The target is an ATP-binding protein from Streptomyces.

Target sequence: MVYAEPMAQAVVEPAVRELMQQCADGQEPSTTVTLRGDDFNMCAHVRVRPTAPGQVRVSLACWVVNMDTARYFGSNPPSEDETRLPPDGTAAPDESLTSRVIGHLAARMHALDTPRPDDDGHLAVTVPLAAT

Starting minibinder sequence: MSLPEKVLRSLAAAFAANAGMTLKRARVLTEIEVEDDDDGGYTETYSEFEIEGEDPSGRTSTRKFDLVITTRRRRR

Folding the sequences together gives this model.
């Protein structure tokens, strides 16, 4: 069971805010967060890059991680027709989950545009830096 | 406070609210950090959480979560 709003609020937004701090050096930092629980497994890849003064571009891709992906910690990988793999480059994002999560993120962070795919195919929005 | 801890705190509060529970306790049970210096370096953090809540009927329940965070510093 995956709740898009808690994912955006508790997982993705804190990651974006952490990466924003790293963007101050002209970097394009990224992080991958995998959350596993009793009845859900999910993964999010977040990347932040500078665009113009006072704003950043945030890209997001989300996956539902297979319960059998014990390969994070050891075993042989499952067969290729069983998998929604982690974002190490082999599986397409879950479009429905990603769209819902980035929509919540956009609302929470006051995005300047609507979510659209970037050049890498991940959904992205432009958000203002905090007025601090 | 580290990103894993910030995520765990926010997740505990949001999960309890969405699951109809009163949050009683959120604990970090285990935290392991691994650094890999390949390709400009990155950090992998493994954390175990326990979230304890009370439902409207007064029953307590505990849920456990694993959180893996991989952060790469981009070097171009």
């Amino acid at each position: 069971m995956v709740y898009a709003e808690p994912m955006a609020q508790a997982v993705v937004e804190p990651a974006v805010r952490e990466l924003m701090q790293q963007c101050a050096d002209g970097q394009e930092p990224s992080t991958t967060v995998t959350l596993r629980g009793d009845d859900f497994n999910m993964c999010a890849h977040v990347r932040v890059r500078p665009t113009a003064p006072g704003q950043v571009r945030v890209s997001l891709a989300c996956w539902v991680v297979n319960m059998d992906t014990a390969r994070y910690f050891g075993s042989n990988p499952p067969s290729e027709d069983e998998t929604r793999l982690p974002p190490d480059g082999t599986a397409a994002p879950d479009e429905s989950l990603t769209s819902r999560v980035i929509g919540h993120l956009a609302a929470r962070m006051h995005a300047l545009d609507t979510p659209r795919p970037d050049d890498d195919g991940h959904l992205a929005v432009t958000v203002p830096l905090a007025a601090t | 406070m580290s990103l894993p801890e910030k995520v765990l705190r926010s997740l505990a509060a949001a999960f309890a609210a969405n699951a109809g529970m009163t949050l009683k306790r959120a604990r970090v049970l285990t935290e392991i950090e691994v650094e890999d210096d390949d390709d400009g370096g990155y950090t992998e953090t493994y954390s175990e959480f326990e979230i304890e809540g009370e439902d409207p009927s007064g029953r307590t329940s505990t849920r456990k979560f694993d959180l893996v965070i991989t952060t790469r510093r981009r070097r171009r």

All structures here are computed, and every effect on binding is predicted from them rather than measured.

The first variant changes binder valine 7 to isoleucine and aspartate 66 to glutamate, and its predicted affinity is higher than that of the starting design. Helix position 7 still rests against target Val11. Strand position 66 keeps its backbone hydrogen bond to target Arg36, while the longer acid adds a salt bridge to that arginine and a hydrogen bond to target Thr69. The extra reach may explain the gain, though neither edit is isolated. This variant becomes the baseline, the design on which further edits are made.

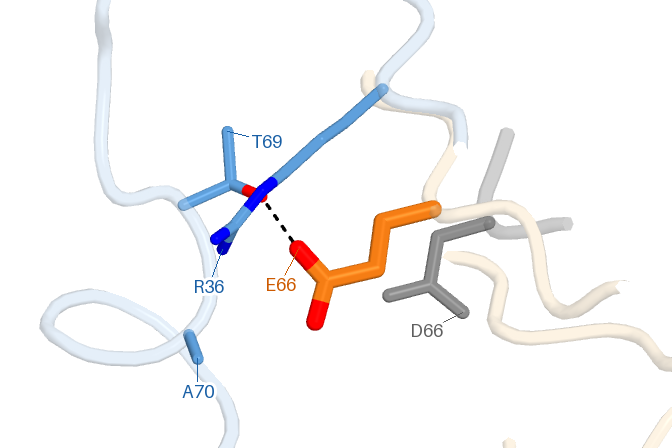
Aspartate 66 to glutamate is shown with target Arg36, Thr69 and Ala70, with the old side chain gray, the new one orange and target residues blue. Dashes in these pictures mark polar contacts in a single prediction; only those that persist from model to model count as bonds in the text.

Changing asparagine 18 to leucine and valine 68 to leucine leaves predicted affinity about the same. In the helix, Leu18 settles against target Tyr3, whereas asparagine only grazes target Pro6. In the strand, Leu68 keeps the backbone bond to target Thr34 but loses valine's packing against Thr69 and Phe73. A gain and a loss may cancel, and the baseline stays.

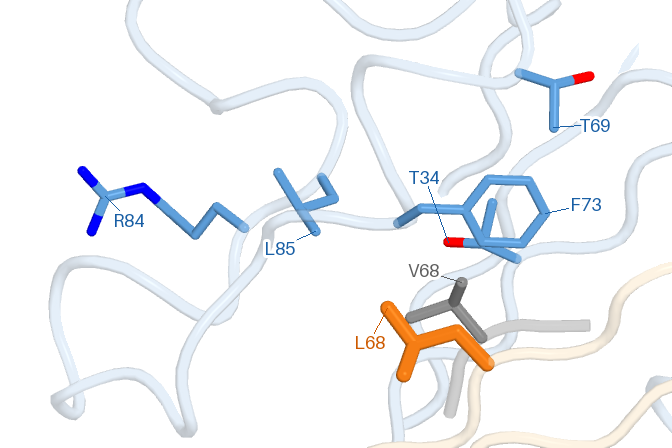
Valine 68 to leucine is shown with target Thr34, Thr69 and Phe73.

With leucine 3 to valine and leucine 67 to phenylalanine, the binder is far less likely to bind, by the model. In the baseline, helix residue Leu3 lies against target Pro14 and Ala15, and strand residue Leu67 against target Leu35. The variant cannot be placed reliably on the target, so lost helix packing and crowding by the ring are only conjectures. Both edits are dropped.

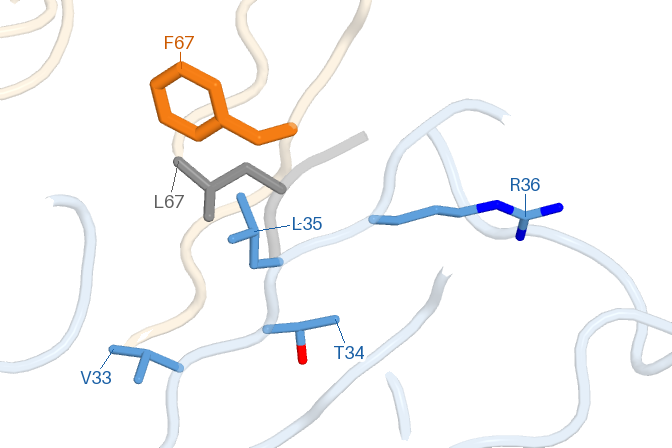
Leucine 67 to phenylalanine is shown with target Val33 through Arg36.

Alanine 14 to asparagine, paired with glutamate 66 to arginine, makes little difference to predicted affinity. Helix residue Asn14 meets target Pro6 more fully than alanine does. Binder Arg66 keeps the backbone bond to target Arg36 but trades the salt bridge and the Thr69 bond for packing on target Tyr72 and a hydrogen bond to its backbone. The new contacts may offset the lost ones, and the baseline is retained.

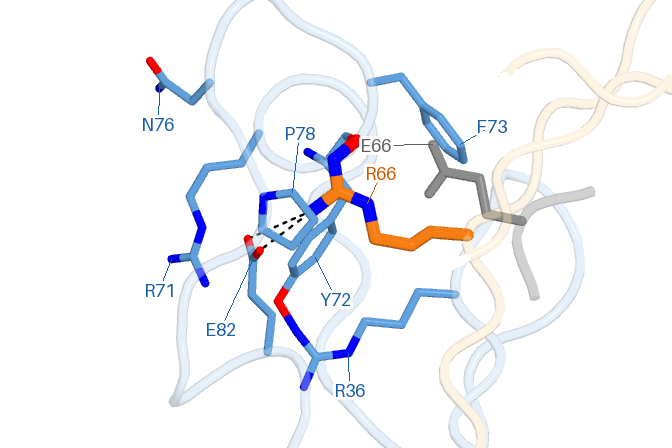
Glutamate 66 to arginine is shown with target Arg36, Tyr72 and Phe73.

The next variant changes leucine 11 to valine and valine 68 to glutamate, and is more likely to bind, by the model. Binder Val11, in the helix, keeps contact with target Leu35 but no longer reaches Ala10. Binder Glu68 retains the backbone bond to target Thr34 and the packing on Phe73. Binder Ile7 and Leu67 also lose packing, so these contacts do not explain the improvement. Both edits enter the baseline.

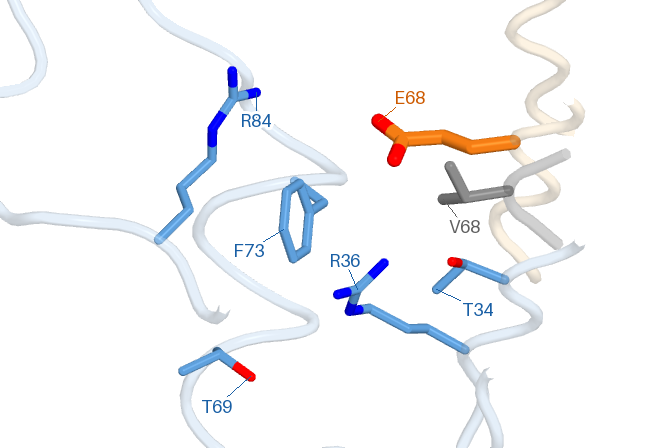
Valine 68 to glutamate is shown with target Thr34, Phe73 and Arg84.

Asparagine 18 to leucine, now with isoleucine 69 to valine, gives higher predicted affinity. Binder Leu18 turns a glancing contact with target Tyr3 into packing, and strand position 69 stays against target Val33. Binder Phe15 gains target Tyr3 and Pro6, and binder Ile7 regains target Val11, suggesting a better seated helix. Leu18 brings no net gain in its earlier pairing, so any benefit may depend on context. Both edits are carried forward.

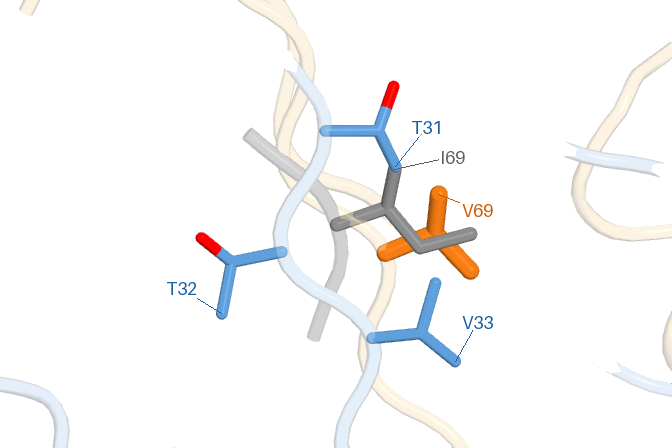
Isoleucine 69 to valine is shown with target Thr31, Thr32 and Val33.

Changing alanine 19 to glutamate and glutamate 50 to aspartate lowers predicted affinity. Neither position, one in the helix and one in the second strand, touches the target consistently before or after. A baseline salt bridge between binder Glu68 and target Arg84 disappears, which suggests an indirect effect. Neither edit is kept.

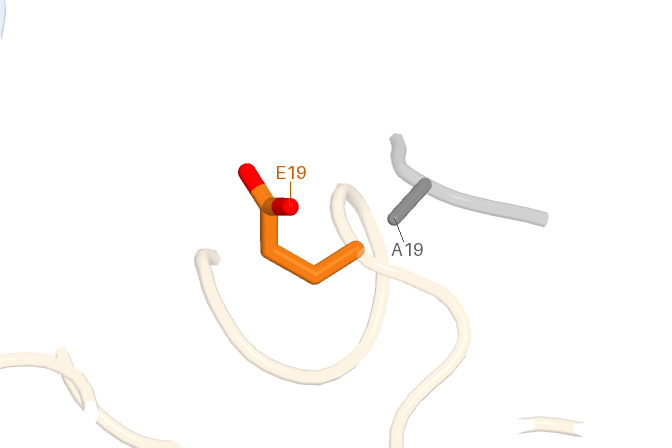
Alanine 19 to glutamate is shown, with no target residue close enough to draw.

For aspartate 38 to glycine with isoleucine 51 to valine, predicted affinity is essentially unchanged. These loop and second-strand positions make no lasting target contact in either form. Elsewhere, binder Phe15 loses packing and binder Phe65 gains target Gly37, with no evident net effect. The baseline stands.

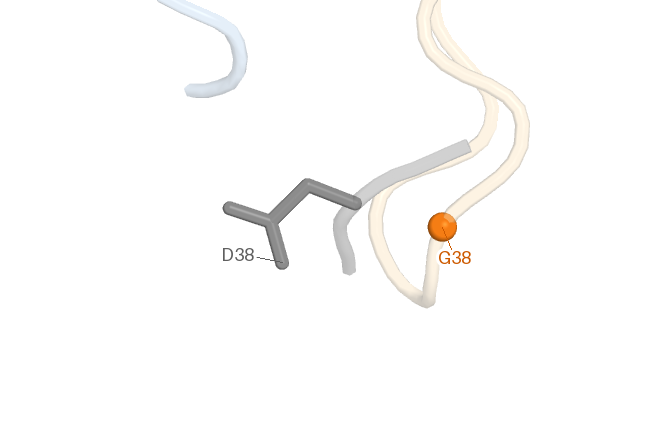
Aspartate 38 to glycine is shown without any nearby target residue.

A variant carrying alanine 17 to glutamate and alanine 19 to glutamate is about as likely to bind as the baseline, by the model. Helix position 17 remains free of steady contacts, while Glu19 approaches the like charge of target Asp39. Binder Phe15 loses packing, but binder Arg63 gains a salt bridge to target Asp38 and binder Leu18 reaches target Phe40. These effects may balance, and the edits are not adopted.

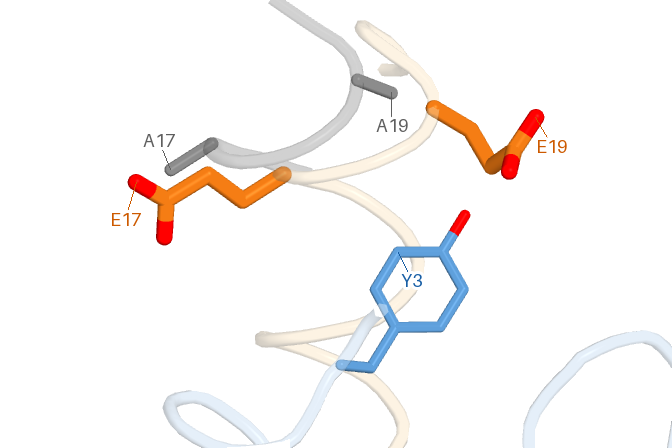
Alanine 17 to glutamate and alanine 19 to glutamate are shown with target Tyr3.

Leucine 18 to phenylalanine with phenylalanine 65 to glutamine gives far lower predicted affinity. In the baseline, strand residue Phe65 lies against target Leu35 and Phe40; glutamine only skims the stretch between them. Binder position 18 shifts from target Tyr3 to Val2. Putting a polar amide on a hydrophobic patch is a plausible cause, although the helix edit may contribute. Both are discarded.

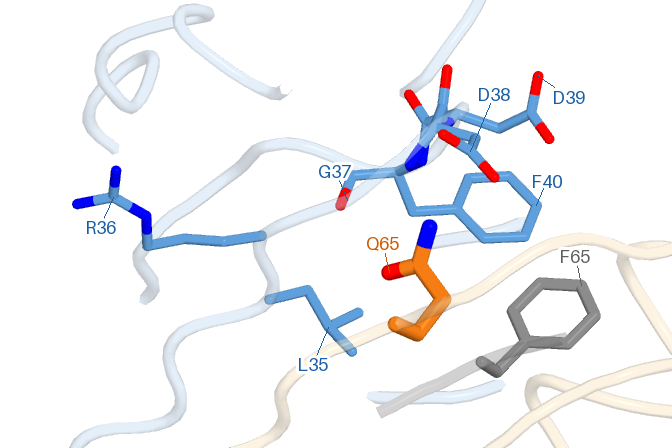
Phenylalanine 65 to glutamine is shown with target Leu35 through Phe40.

Changing arginine 63 to alanine and leucine 67 to phenylalanine makes binding far less likely, by the model. Baseline strand residue Arg63 forms a salt bridge with target Asp39, which alanine cannot make, and binder Leu67 only brushes target Val33, Thr34 and Leu35. No dependable binding arrangement emerges, as in the earlier Phe67 variant, which casts suspicion on the shared edit. The baseline stays.

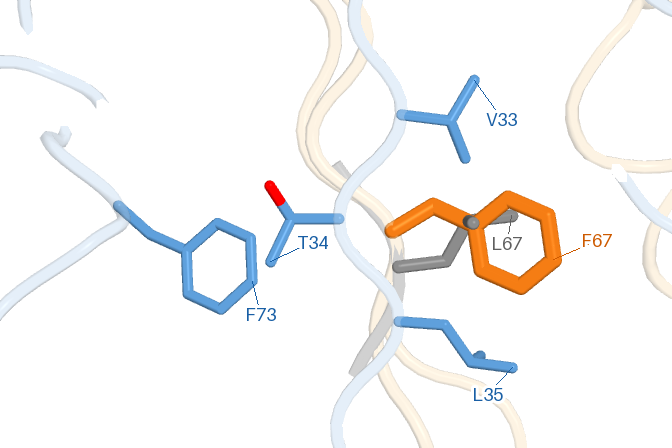
Leucine 67 to phenylalanine is shown with target Val33, Thr34, Leu35 and Phe73, with the variant laid onto the earlier design's pose.

With glutamate 66 to aspartate and leucine 67 to tyrosine, predicted affinity falls sharply. The first edit shortens the acid that bridges to target Arg36 and lies against Phe73, and the second puts another ring at position 67. The complex is too uncertain to read new contacts. Since the starting design forms a modeled interface with Asp66, tyrosine is the likelier cause. Neither edit is retained.

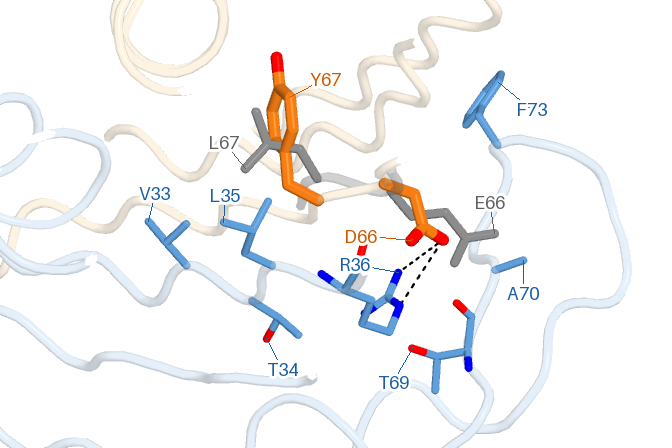
Glutamate 66 to aspartate and leucine 67 to tyrosine are shown with target Val33 through Arg36 and Phe73.

Serine 10 to alanine with leucine 67 to threonine yields much lower predicted affinity. Helix position 10 still touches target Ala10, but without its hydroxyl it loses the hydrogen bond to that residue's backbone. Binder Thr67 packs against target Leu35, yet is smaller and more polar than leucine. Either the lost bond or poorer hydrophobic support could be responsible, and both edits are dropped.

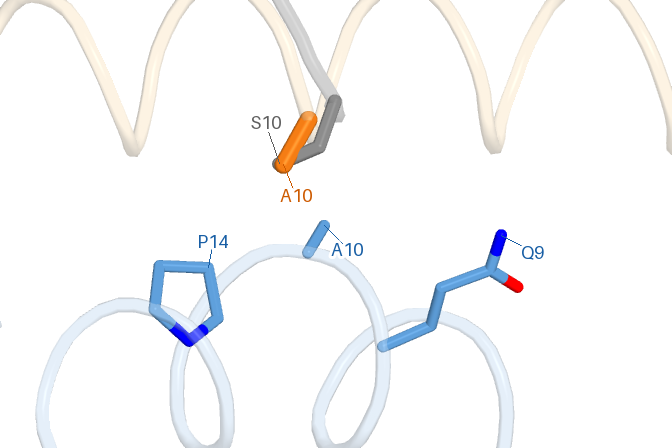
Serine 10 to alanine is shown with target Gln9, Ala10 and Pro14.

The variant with leucine 18 to glutamine and glutamate 66 to lysine is less likely to bind, by the model. Binder Gln18 still meets target Tyr3, but binder Ile7 and Phe15 lose packing on the target helix. Binder Lys66 keeps the backbone bond to target Arg36 and forfeits the salt bridge. Unlike arginine earlier, it gains no contact with target Tyr72, which may leave that loss uncompensated. The baseline is kept.

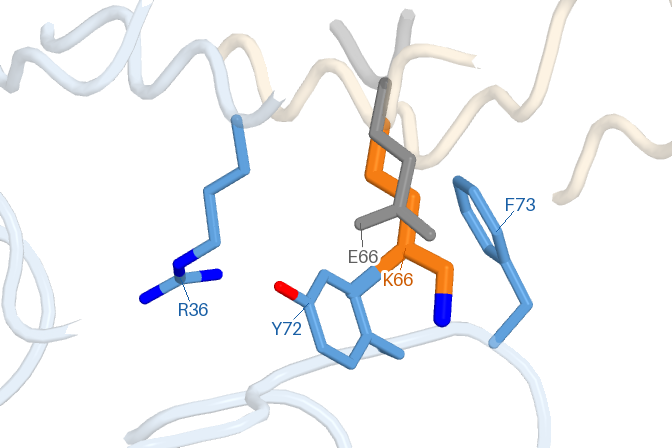
Glutamate 66 to lysine is shown with target Arg36, Tyr72 and Phe73.

After phenylalanine 15 to leucine and arginine 72 to lysine, predicted affinity holds about level. Helix residue Leu15 keeps target Leu35 and Phe40 but gives up Tyr3 and Pro6, perhaps offset by new packing from binder Phe49 and Phe65. Strand position 72 bonds to target Ser30 through its backbone, which either side chain allows. The edits are not carried forward.

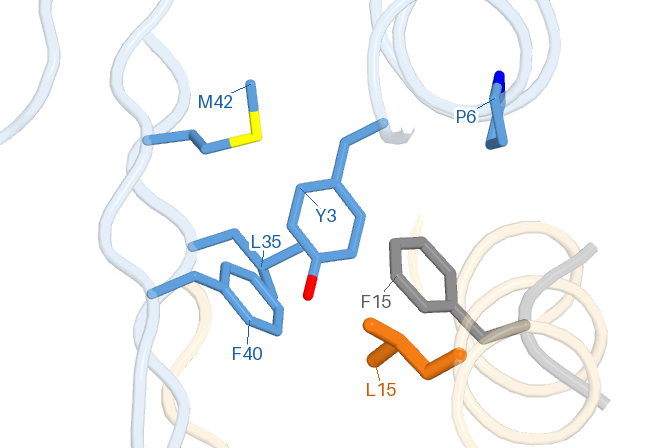
Phenylalanine 15 to leucine is shown with target Tyr3, Pro6, Leu35 and Phe40.

Two helix edits, leucine 3 to arginine and alanine 14 to glycine, make predicted affinity far lower. Binder Leu3 covers target Pro14, Ala15 and Glu18, whereas arginine finds no stable partner. Binder Lys6 also loses its salt bridge to target Glu18, and binder Ile7 its packing, suggesting that this end of the helix loosens. Position 14 still grazes target Pro6 and Ala10, though glycine may destabilize the helix. Both edits are rejected.

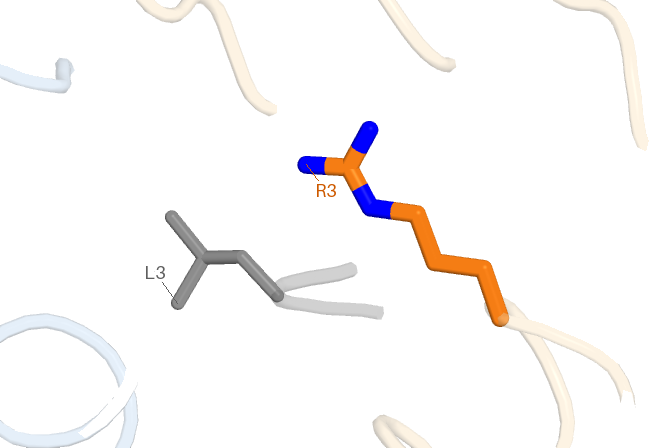
Leucine 3 to arginine is shown with the old binder laid onto the new pose and no target residue near enough to draw.

Combining valine 34 to methionine with leucine 67 to tyrosine leaves the design far less likely to bind, by the model. In the baseline, binder Val34 sits in the first strand without persistent target contact, and Leu67 lightly touches the target strand. As with every aromatic tried at position 67, the variant has no reliable placement. A ring there may disturb the binder's own packing or its strand pairing. The baseline remains.

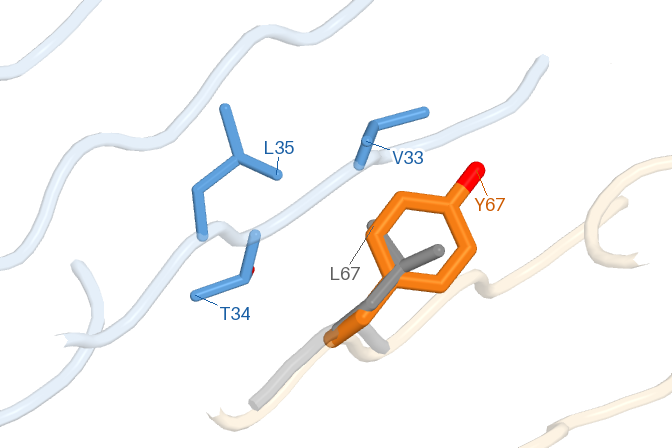
Leucine 67 to tyrosine is shown with target Val33, Thr34 and Leu35.

Valine 11 to leucine with lysine 64 to alanine greatly lowers predicted affinity. Binder Leu11 again reaches target Ala10 as well as Leu35, but binder Ser10 loses its hydrogen bond and binder Phe15 loses target Tyr3 and Pro6. Strand position 64 makes only marginal contact either way. The larger leucine may displace the helix, consistent with the earlier gain alongside valine, though neither variant isolates it. Neither edit is kept.

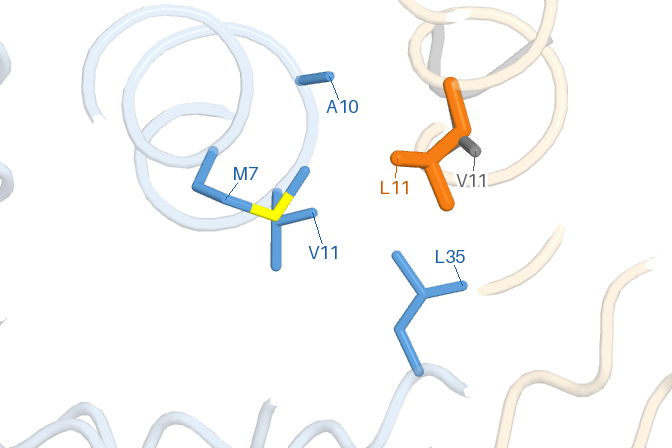
Valine 11 to leucine is shown with target Met7, Ala10, Val11 and Leu35.

The best design overall is the sixth variant, which carries valine 7 to isoleucine, leucine 11 to valine, asparagine 18 to leucine, aspartate 66 to glutamate, valine 68 to glutamate and isoleucine 69 to valine. Its predicted affinity is far higher than the starting design's, and its interface is modeled with confidence.

Final sequence: MSLPEKILRSVAAAFAALAGMTLKRARVLTEIEVEDDDDGGYTETYSEFEIEGEDPSGRTSTRKFELEVTTRRRRR

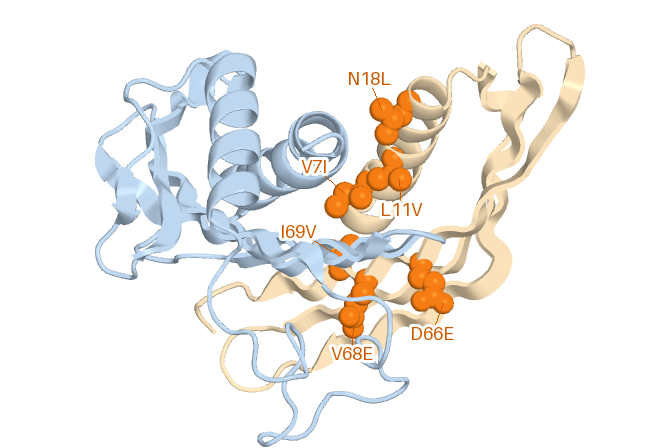
The final complex is shown with the target pale blue, the binder pale orange and side chains that differ from the start as orange spheres.

The predictions favor a binder that pairs a strand with the target and lays a helix alongside it. Binder positions 66, 68, 70 and 72 make backbone hydrogen bonds to target Arg36, Thr34, Thr32 and Ser30. Glutamates at 66 and 68 complement target Arg36 and Arg84, and binder Lys6, Glu44 and Arg63 bridge to target Glu18, Arg84 and Asp39, respectively. Hydrophobic side chains carry much of the rest: binder Leu3, Ile7 and Leu18 against the target's helical surface, binder Val11, Phe15 and Phe65 around target Leu35, and binder Val69 on target Val33. Binder Ser10 supplies a hydroxyl to the target backbone.

Because edits come in pairs, single-position preferences remain inferences. The predictions most consistently disfavor an aromatic ring in place of binder Leu67. They also argue for keeping leucine at 3, serine at 10, a compact valine at 11 and a hydrophobic ring rather than a polar group at 65, while leucine at 15 and lysine at 72 appear tolerated.